# Shaping a minibinder against cysteine dioxygenase

The target, cysteine dioxygenase: MESYESNPAEWMKYAQFDQYRYTRNLVDKGNGKFNLMILCWGEGHGSSIHDHTDSHCFMKILQGNLKETLFEWPGKKGTGAMTKKSERVLGENQCAYIHDSIGLHRVENTSHTESAVSLHLYSPAFDNCNTFDQRTGHKHKVKMTFYSQFGERTPGATAVSQENN

The starting design, a 71-residue minibinder: DDDIDEIMEEMLEEFIEDGERRLRERRENGSDDASVSSLLMFIRFAQSALRQVRRRRRRRRRRRRRRRRAQ

Here is the predicted structure of the unmutated complex.
Amino acid sequence: MESYESNPAEWMKYAQFDQYRYTRNLVDKGNGKFNLMILCWGEGHGSSIHDHTDSHCFMKILQGNLKETLFEWPGKKGTGAMTKKSERVLGENQCAYIHDSIGLHRVENTSHTESAVSLHLYSPAFDNCNTFDQRTGHKHKVKMTFYSQFGERTPGATAVSQENN
Amino acid sequence: DDDIDEIMEEMLEEFIEDGERRLRERRENGSDDASVSSLLMFIRFAQSALRQVRRRRRRRRRRRRRRRRAQ
């Protein structure tokens, strides 16, 4: 492999898993310019279909595999099942990019036996996004919170307060 | 698509440059080793991602040239 391979010792303190839902773990705030975070996906964990609030999103797989499903933006009415554009599986050290101009996506760890870990860079930083109901296209604005920050568990954070993405 | 990869390349280059500047500042200010280590992790991952994006862009340019010649 010609590229840098992930080394768990470098990111393990940020990799905090929850039994029921994937977690968002803040690594660095980039002086307000970006958020760098590690997401941990237990077996079968997945996100909602969501946008990125006009921010650029870079994702790199550190461990395991993640399936990315792209969806088209729903029409103005927002009625009816959402249209899938494509899907792919990203493996260790692979990178992906998304911005609202490309569409919406869902990310899932479809393995029943292996966890997954991904590194995410958002520029600019944002703390809310919209999630979308696949059956109807209806959207809901959600506030995104962190399971941990700088390696420390956020007091009072729960799976319910962790938002998709 | 090459337009997307161009955006990624520019973003990653900017992040690496900014990260290296921040690393020098943290070392000069006596920041703890954990803070320096996490920034090094970020820089190295960004460098790896940049290499992948550049490789994809070169491959796309070669495919585009072959298609034009075949027409």
């Amino acid at each position: 492999m010609e590229s840098y391979e992930s080394n768990p010792a470098e990111w393990m303190k940020y990799a905090q898993f929850d039994q029921y839902r994937y977690t968002r773990n803040l690594v660095d705030k980039g002086n307000g310019k970006f958020n760098l975070m590690i997401l941990c996906w237990g077996e079968g964990h997945g996100s909602s279909i969501h946008d990125h609030t006009d921010s650029h999103c870079f994702m790199k797989i550190l461990q395991g595999n993640l399936k990315e499903t792209l969806f088209e933006w729903p029409g103005k009415k927002g009625t009816g099942a959402m249209t899938k554009k494509s899907e792919r599986v990203l493996g260790e050290n692979q990178c992906a990019y998304i911005h609202d101009s490309i569409g919406l996506h869902r990310v899932e760890n479809t393995s029943h036996t292996e966890s997954a870990v991904s590194l995410h860079l958002y520029s600019p930083a944002f703390d809310n996004c919209n999630t979308f109901d696949q059956r109807t296209g209806h959207k809901h604005k959600v506030k995104m919170t962190f399971y941990s920050q700088f390696g420390e568990r956020t007091p009072g954070a729960t799976a319910v307060s962790q938002e998709n993405n | 698509d090459d337009d997307i990869d161009e955006i990624m390349e520019e973003m990653l280059e900017e992040f690496i440059e900014d990260g290296e500047r921040r690393l020098r500042e943290r070392r000069e200010n006596g920041s703890d080793d954990a803070s320096v280590s996490s920034l090094l992790m970020f820089i190295r991952f960004a460098q790896s991602a940049l290499r992948q994006v550049r490789r994809r862009r070169r491959r796309r340019r070669r495919r585009r040239r072959r298609r034009r010649r075949a027409q």

The site combines a largely hydrophobic face of the target's strands, including L36, F58, Y97, L119 and L121, with a helical patch formed by its E10, W11 and Y14. Target D28 and K60 offer charged partners, and a loop carries target Y4. The binder's first helix lays I4, I7, M8, M11, L12 and F15 against this surface, while its second contributes M41, F42, F45 and several polar contacts.

Every structure and binding outcome here is a computed prediction, and none is measured in an experiment. Each step makes a substitution in the best binder so far, called the reference.

## Step 1: R51P

Is the interaction with the target likely to be reinforced by R51P?

Prediction: No, likely severely undermined.

Binder R51, in the second helix, only grazes target Y4, yet the proline variant cannot be placed with confidence. Proline lacks the backbone NH that a helix needs, so it probably disturbs the helix supporting other interface residues.

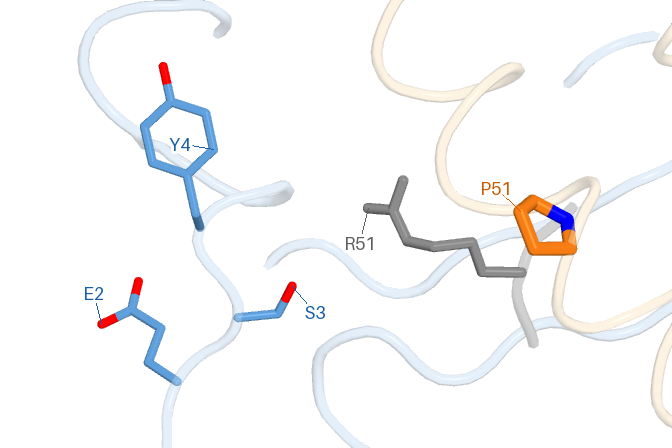
R51P beside target E2, S3 and Y4, with the old side chain gray, the new one orange and target residues blue. Throughout, dashed lines are the polar contacts of just the one model drawn; the discussion ignores those that don't recur across predictions.

## Step 2: M8Y

How is M8Y expected to bind relative to the reference?

Prediction: Binding is likely impaired.

In the first helix, M8 rests against target F58 and Y97. With tyrosine, no reliable binding arrangement emerges. A flexible methionine may fit against these rings more easily than a rigid, bulkier aromatic can.

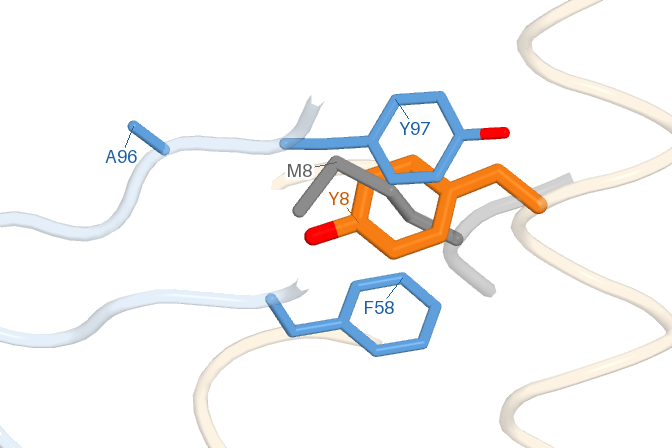
M8Y with target F58, A96 and Y97.

## Step 3: F42D

What's F42D likely to do to binding?

Prediction: Likely diminish it sharply.

From the second helix, F42 meets target F34, L36 and L121, all hydrophobic. Aspartate leaves the binder's placement uncertain, plausibly because it removes a broad nonpolar surface and brings a charge that is costly to take out of water.

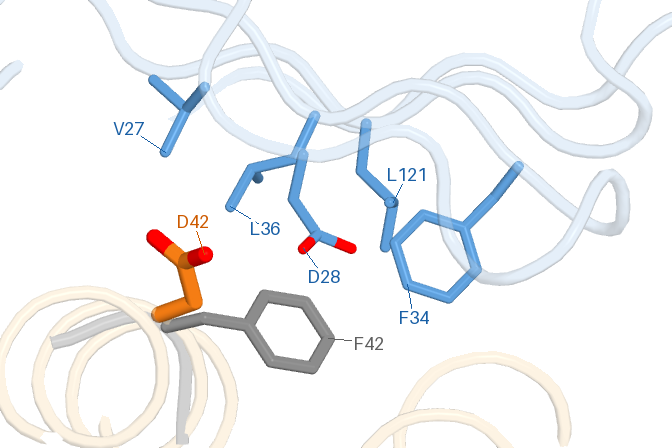
F42D laid onto the earlier design's pose, near target F34, L36 and L121.

## Step 4: R26G

Is R26G likely to reinforce the interaction?

Prediction: No, likely left about as it is.

The salt bridge from first-helix R26 to target D28 disappears, and glycine finds no lasting partner. The binder shifts, with its F42 trading target F34 for V27 and its M11 and F15 losing some packing. The bridge appears dispensable, but a tie does not replace the reference.

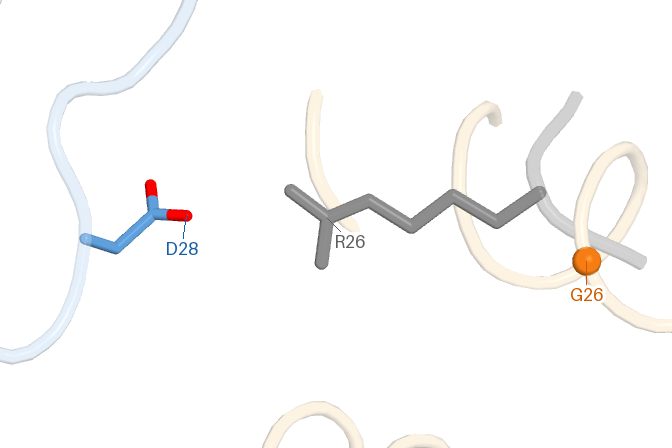
R26G with target D28.

## Step 5: S38L

What binding outcome should we expect from S38L?

Prediction: Likely greatly impaired relative to the reference.

Second-helix S38 lightly brushes target Y14 and V27. Leucine could suit such neighbors chemically, but the variant has no dependable pose. There may simply be too little room: a light contact need not mean an empty pocket.

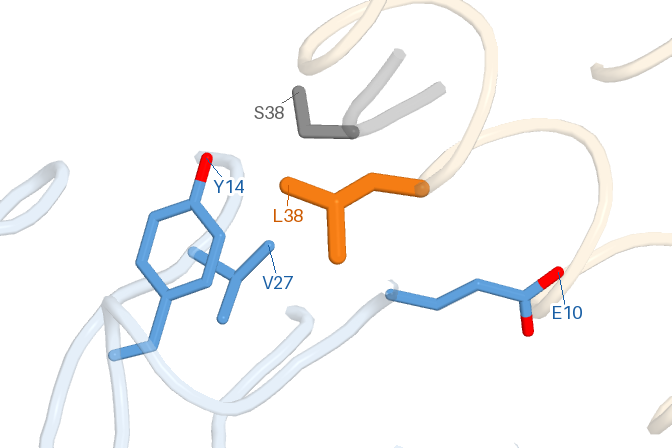
S38L near target E10, Y14 and V27.

## Step 6: M41K

What is M41K likely to do to binding?

Prediction: Likely diminish it greatly.

M41, in the second helix, nestles against target E10, W11 and Y14. Although lysine could in principle pair with that glutamate, no convincing complex results. The aromatic surroundings probably favor a nonpolar side chain over a charged tip.

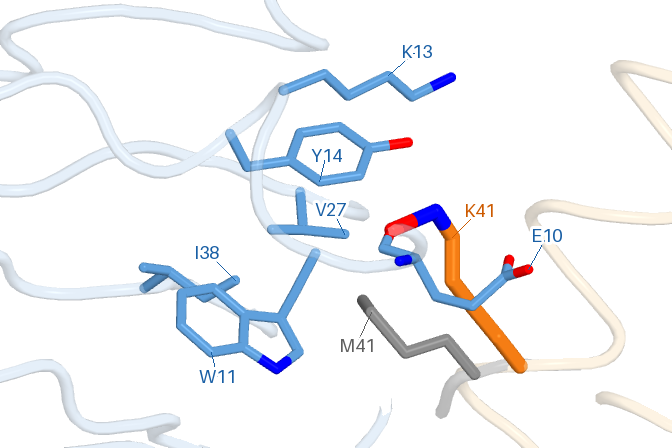
M41K among target E10, W11, K13 and Y14.

## Step 7: F45D

Is the interaction likely to be reinforced by F45D?

Prediction: No, likely badly undermined.

Second-helix F45 lies against target K60 and L119. With aspartate, the binder has no trustworthy placement. This short side chain may give up the ring's packing without reaching far enough to pair well with the lysine.

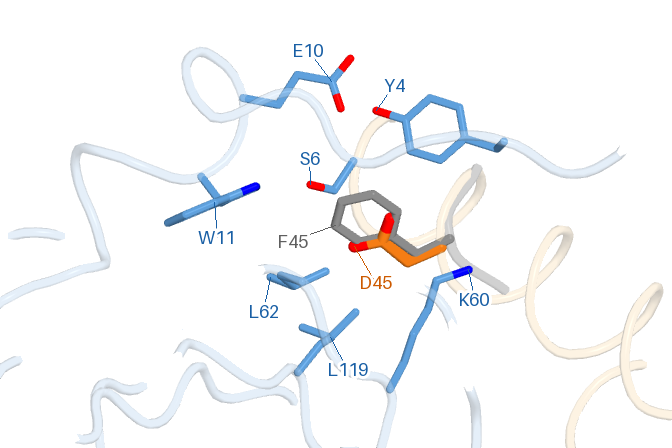
F45D laid onto the earlier design's pose, with target Y4, K60 and L119.

## Step 8: F45E

How should F45E compare with the reference in binding?

Prediction: Likely comparable.

In place of the ring's packing, glutamate forms a salt bridge and a backbone hydrogen bond with target K60 and leans on target Y4. The binder shifts, exchanging several other contacts. Glutamate is one methylene longer than aspartate, and that reach may let polar interactions compensate for the lost ring. The reference keeps F45.

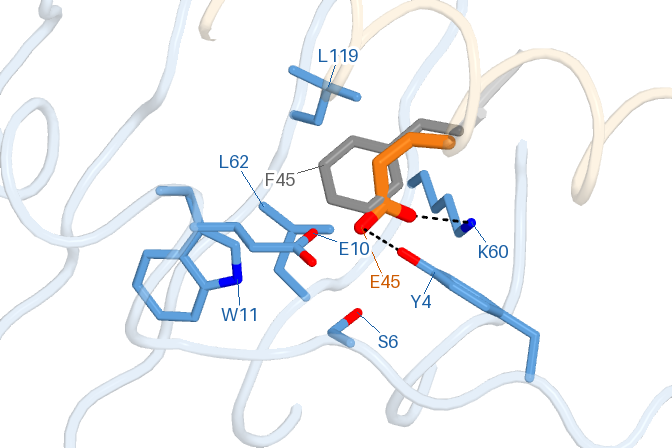
F45E with target Y4, K60 and L119.

## Step 9: M11V

What's the likely effect of M11V on binding?

Prediction: Likely to diminish it.

First-helix M11 spans target H56 and F58, whereas valine reaches only H56. Binder M41 also loses touch with target Y14. The shorter, branched side chain seems to leave this part of the interface underfilled.

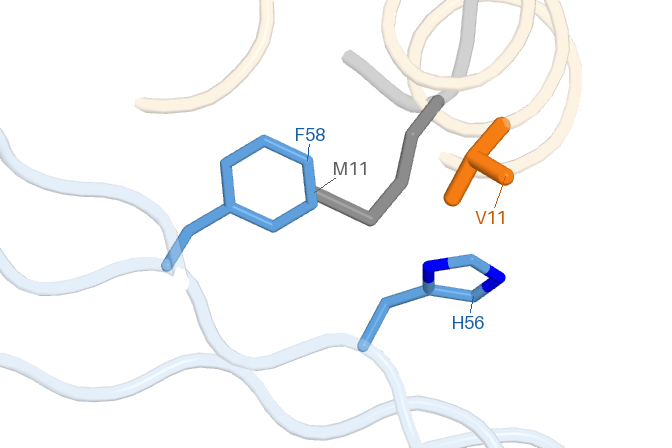
M11V beside target H56 and F58.

## Step 10: Q52K

Is Q52K likely to strengthen the interaction?

Prediction: No, likely left much the same.

Q52, in the second helix, hydrogen-bonds to the backbone of target N93, and lysine preserves that bond, presumably because both are donors. The pose moves, with gains and losses along the first helix that appear to balance. Q52 stays.

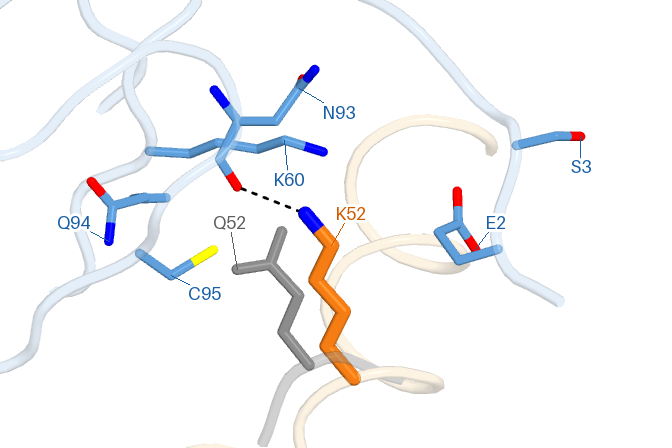
Q52K near target K60, N93, Q94 and C95.

## Step 11: Q52D

What is the expected binding outcome of Q52D?

Prediction: Likely comparable to the reference.

Aspartate gives up the backbone hydrogen bond and only skims target N93 and C95. Since either charge is tolerated here, with or without the bond, this position probably contributes little in the current design. The reference is unchanged.

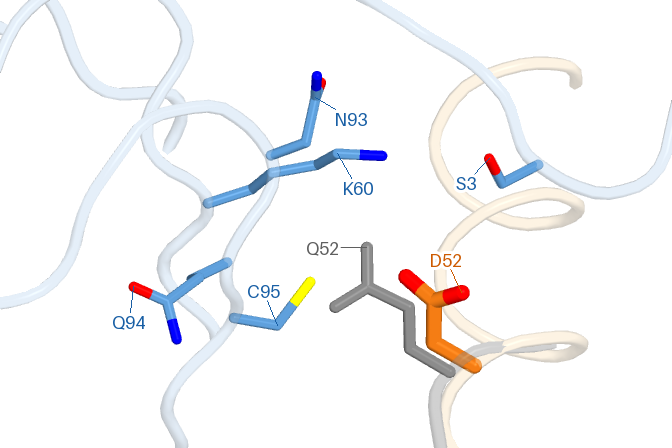
Q52D near target N93, Q94 and C95.

## Step 12: R44L

What's R44L likely to do to binding?

Prediction: Likely diminish it severely.

Second-helix R44 forms a salt bridge with target E10. With leucine, the bound arrangement becomes uncertain. One reading is that this spot needs a side chain capable of polar interactions, though this substitution alone cannot separate charge from hydrogen bonding or shape.

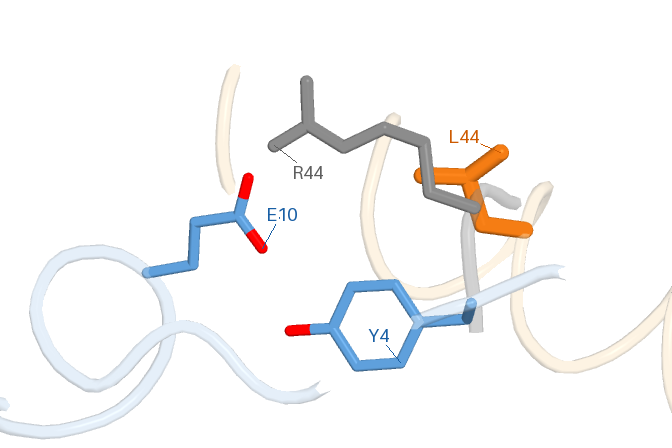
R44L with target Y4 and E10.

## Step 13: R56K

Is the interaction likely to be reinforced by R56K?

Prediction: No, likely left as is.

Binder R56, farther along the second helix, has only a glancing contact with target C95, and lysine makes no persistent one. Keeping the charge at a peripheral position seems to matter little. The starting design remains the reference.

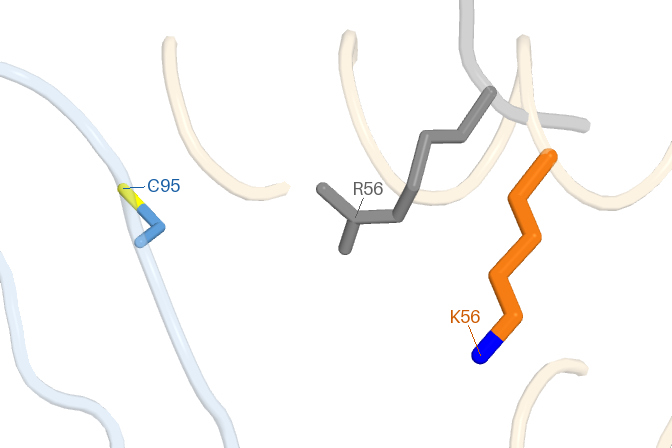
R56K beside target C95.

## Step 14: M41I

How is M41I expected to bind relative to the reference?

Prediction: Binding is likely improved.

Methionine touches target E10, W11 and Y14, while isoleucine here retains only E10. Elsewhere, binder M11, F15 and D18 gain packing against target L121, L36 and F34, respectively, and other contacts lapse, including the bridge from binder R26 to target D28. The local contacts do not explain the gain, although a compact hydrophobe may let the helices settle differently. M41I is carried forward as the new reference.

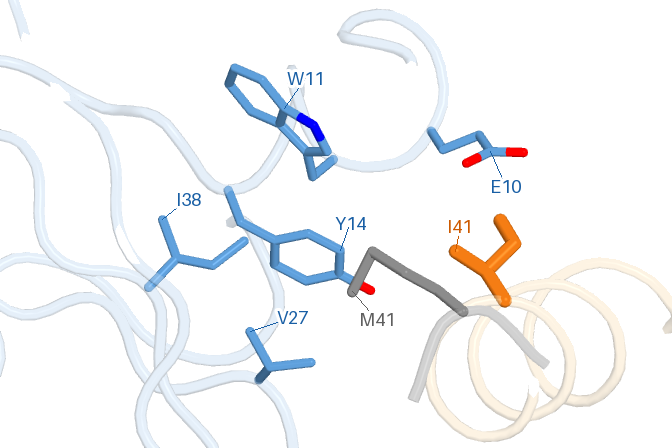
M41I among target E10, W11, Y14 and V27.

## Step 15: F15S

What is F15S likely to do to binding?

Prediction: Likely diminish it greatly.

In the new reference, first-helix F15 covers target F34, L36 and L121. The serine variant cannot be positioned reliably. A small hydroxyl side chain is probably a poor replacement for a ring on this hydrophobic patch.

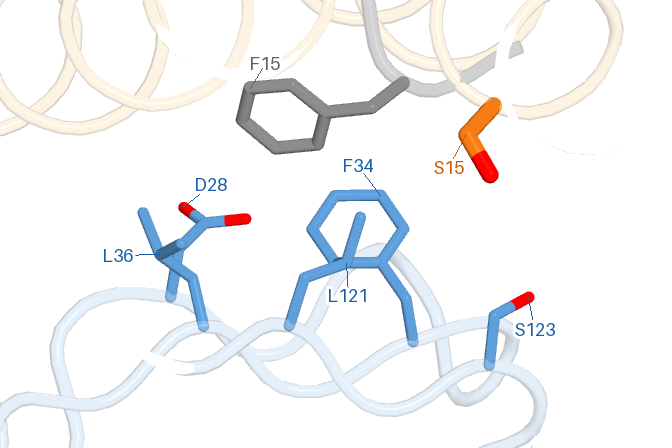
F15S with target F34, L36, L121 and S123.

## Step 16: M11S

Is M11S likely to reinforce the interaction?

Prediction: No, it is likely undermined.

Binder M11 now reaches target H56, F58, Y97 and L121, and serine keeps only F58. The binder shifts, its F15 leaving target F34 and L36 for F58 and S123. As with valine, shortening this side chain appears to cost useful packing, so M11 stays.

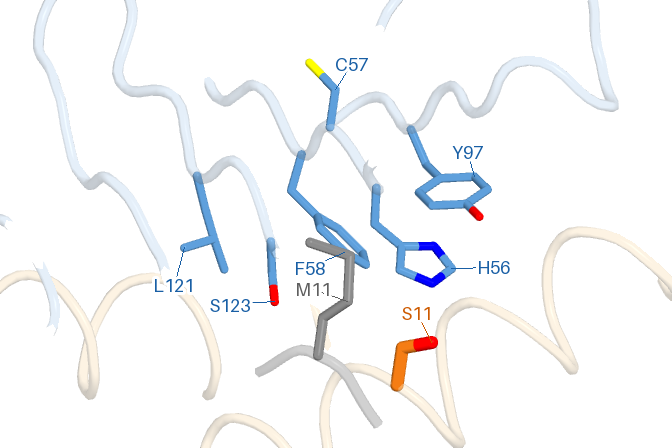
M11S with target H56, F58, Y97 and L121.

## Step 17: R44N

What binding outcome should we expect from R44N?

Prediction: Likely greatly improved relative to the reference.

The salt bridge to target E10 gives way to a hydrogen bond with the backbone of target Y4. As the pose adjusts, binder F15 gains target F58 and S123, and binder S38 gains target V27, while binder I7 and M11 shed some packing. Asparagine is close to leucine in size, which suggests that its polar amide matters, although leucine is tested without M41I. The reference becomes M41I/R44N.

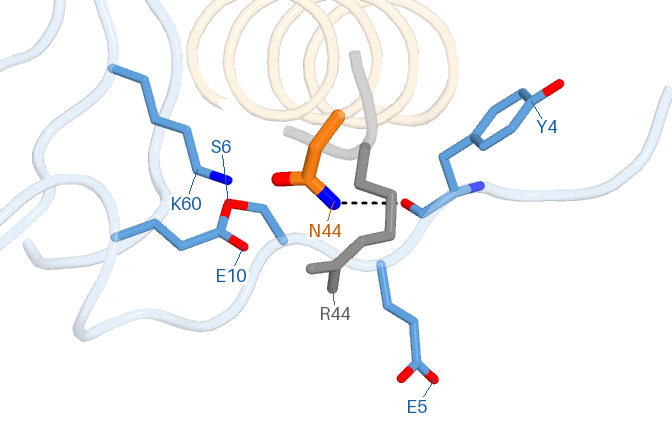
R44N near target Y4, E5, S6 and E10.

## Step 18: D18Y

What's D18Y likely to do to binding?

Prediction: Likely next to nothing.

First-helix D18 just brushes target F34, and tyrosine makes fuller contact with that ring. The added packing brings no clear predicted benefit, for reasons the contacts do not reveal. D18 stays.

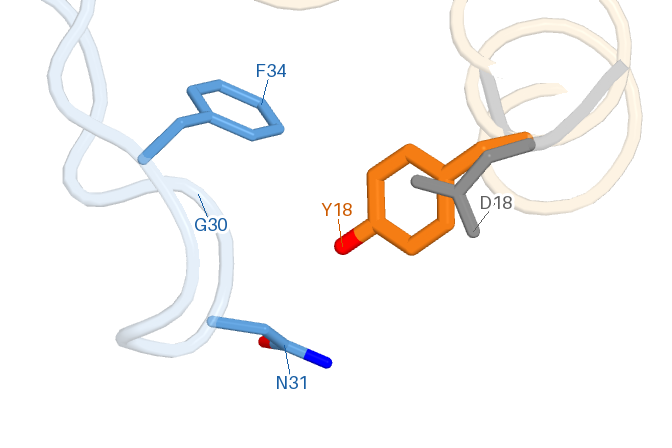
D18Y beside target G30, N31 and F34.

## Step 19: A34D

Is the interaction likely to be reinforced by A34D?

Prediction: No, likely left about as it is.

Second-helix A34 has no consistent partner. Aspartate adds a salt bridge to target K13, while binder I43 loses contact with target Y4. These changes may cancel, or competition from water may make the bridge worth little. The substitution is not kept.

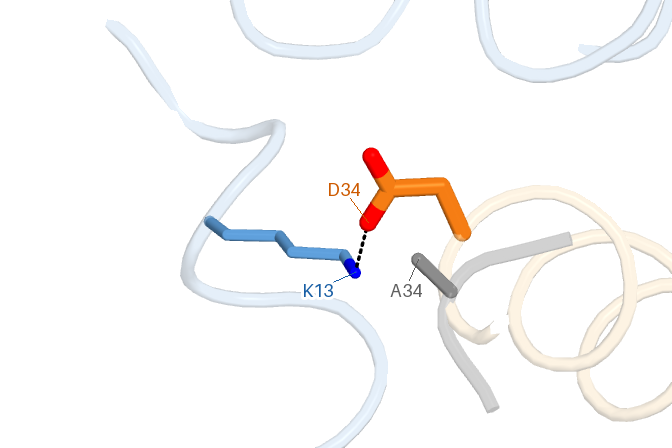
A34D with target K13.

## What this target wants

The best design overall is M41I/R44N, predicted to bind far better than the start, with a confidently modelled interface.

Its sequence: DDDIDEIMEEMLEEFIEDGERRLRERRENGSDDASVSSLLIFINFAQSALRQVRRRRRRRRRRRRRRRRAQ

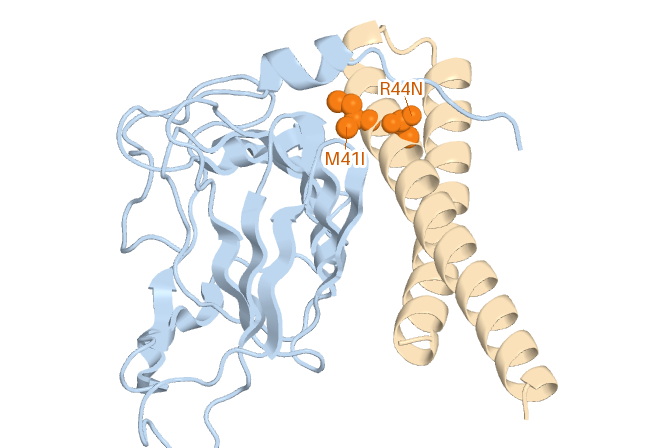
The whole final complex, with the target pale blue, the binder pale orange and the side chains changed by M41I/R44N as orange spheres.

The predictions favor a hydrophobic face built from both binder helices. On the first, flexible M8 meets target F58 and Y97, long M11 spans target H56 and F58, and aromatic F15 covers target F58, L121 and S123. On the second, F42 meets target F34 and L121, and F45 lies across the strands around target K60 and L119. Binder position 41 favors isoleucine, which in the final complex contacts target E10, W11, Y14 and L119.

Around this core, the predictions favor compact polar residues. Binder N44 hydrogen-bonds to the backbone of target Y4, and binder S38 to target D28. Binder S48 bonds to target K60, though its importance is untested. The changes tried at binder positions 18, 26, 34, 52 and 56 make little predicted difference, even when they add or remove a salt bridge.

The predictions disfavor shortening binder M11 or F15, enlarging M8 to tyrosine or S38 to leucine, and placing lysine at 41, leucine at 44 or proline at 51. They also disfavor aspartate at 42 or 45. Of the charges tried in the core, only glutamate at 45 is tolerated, apparently because it can reach a partner in target K60.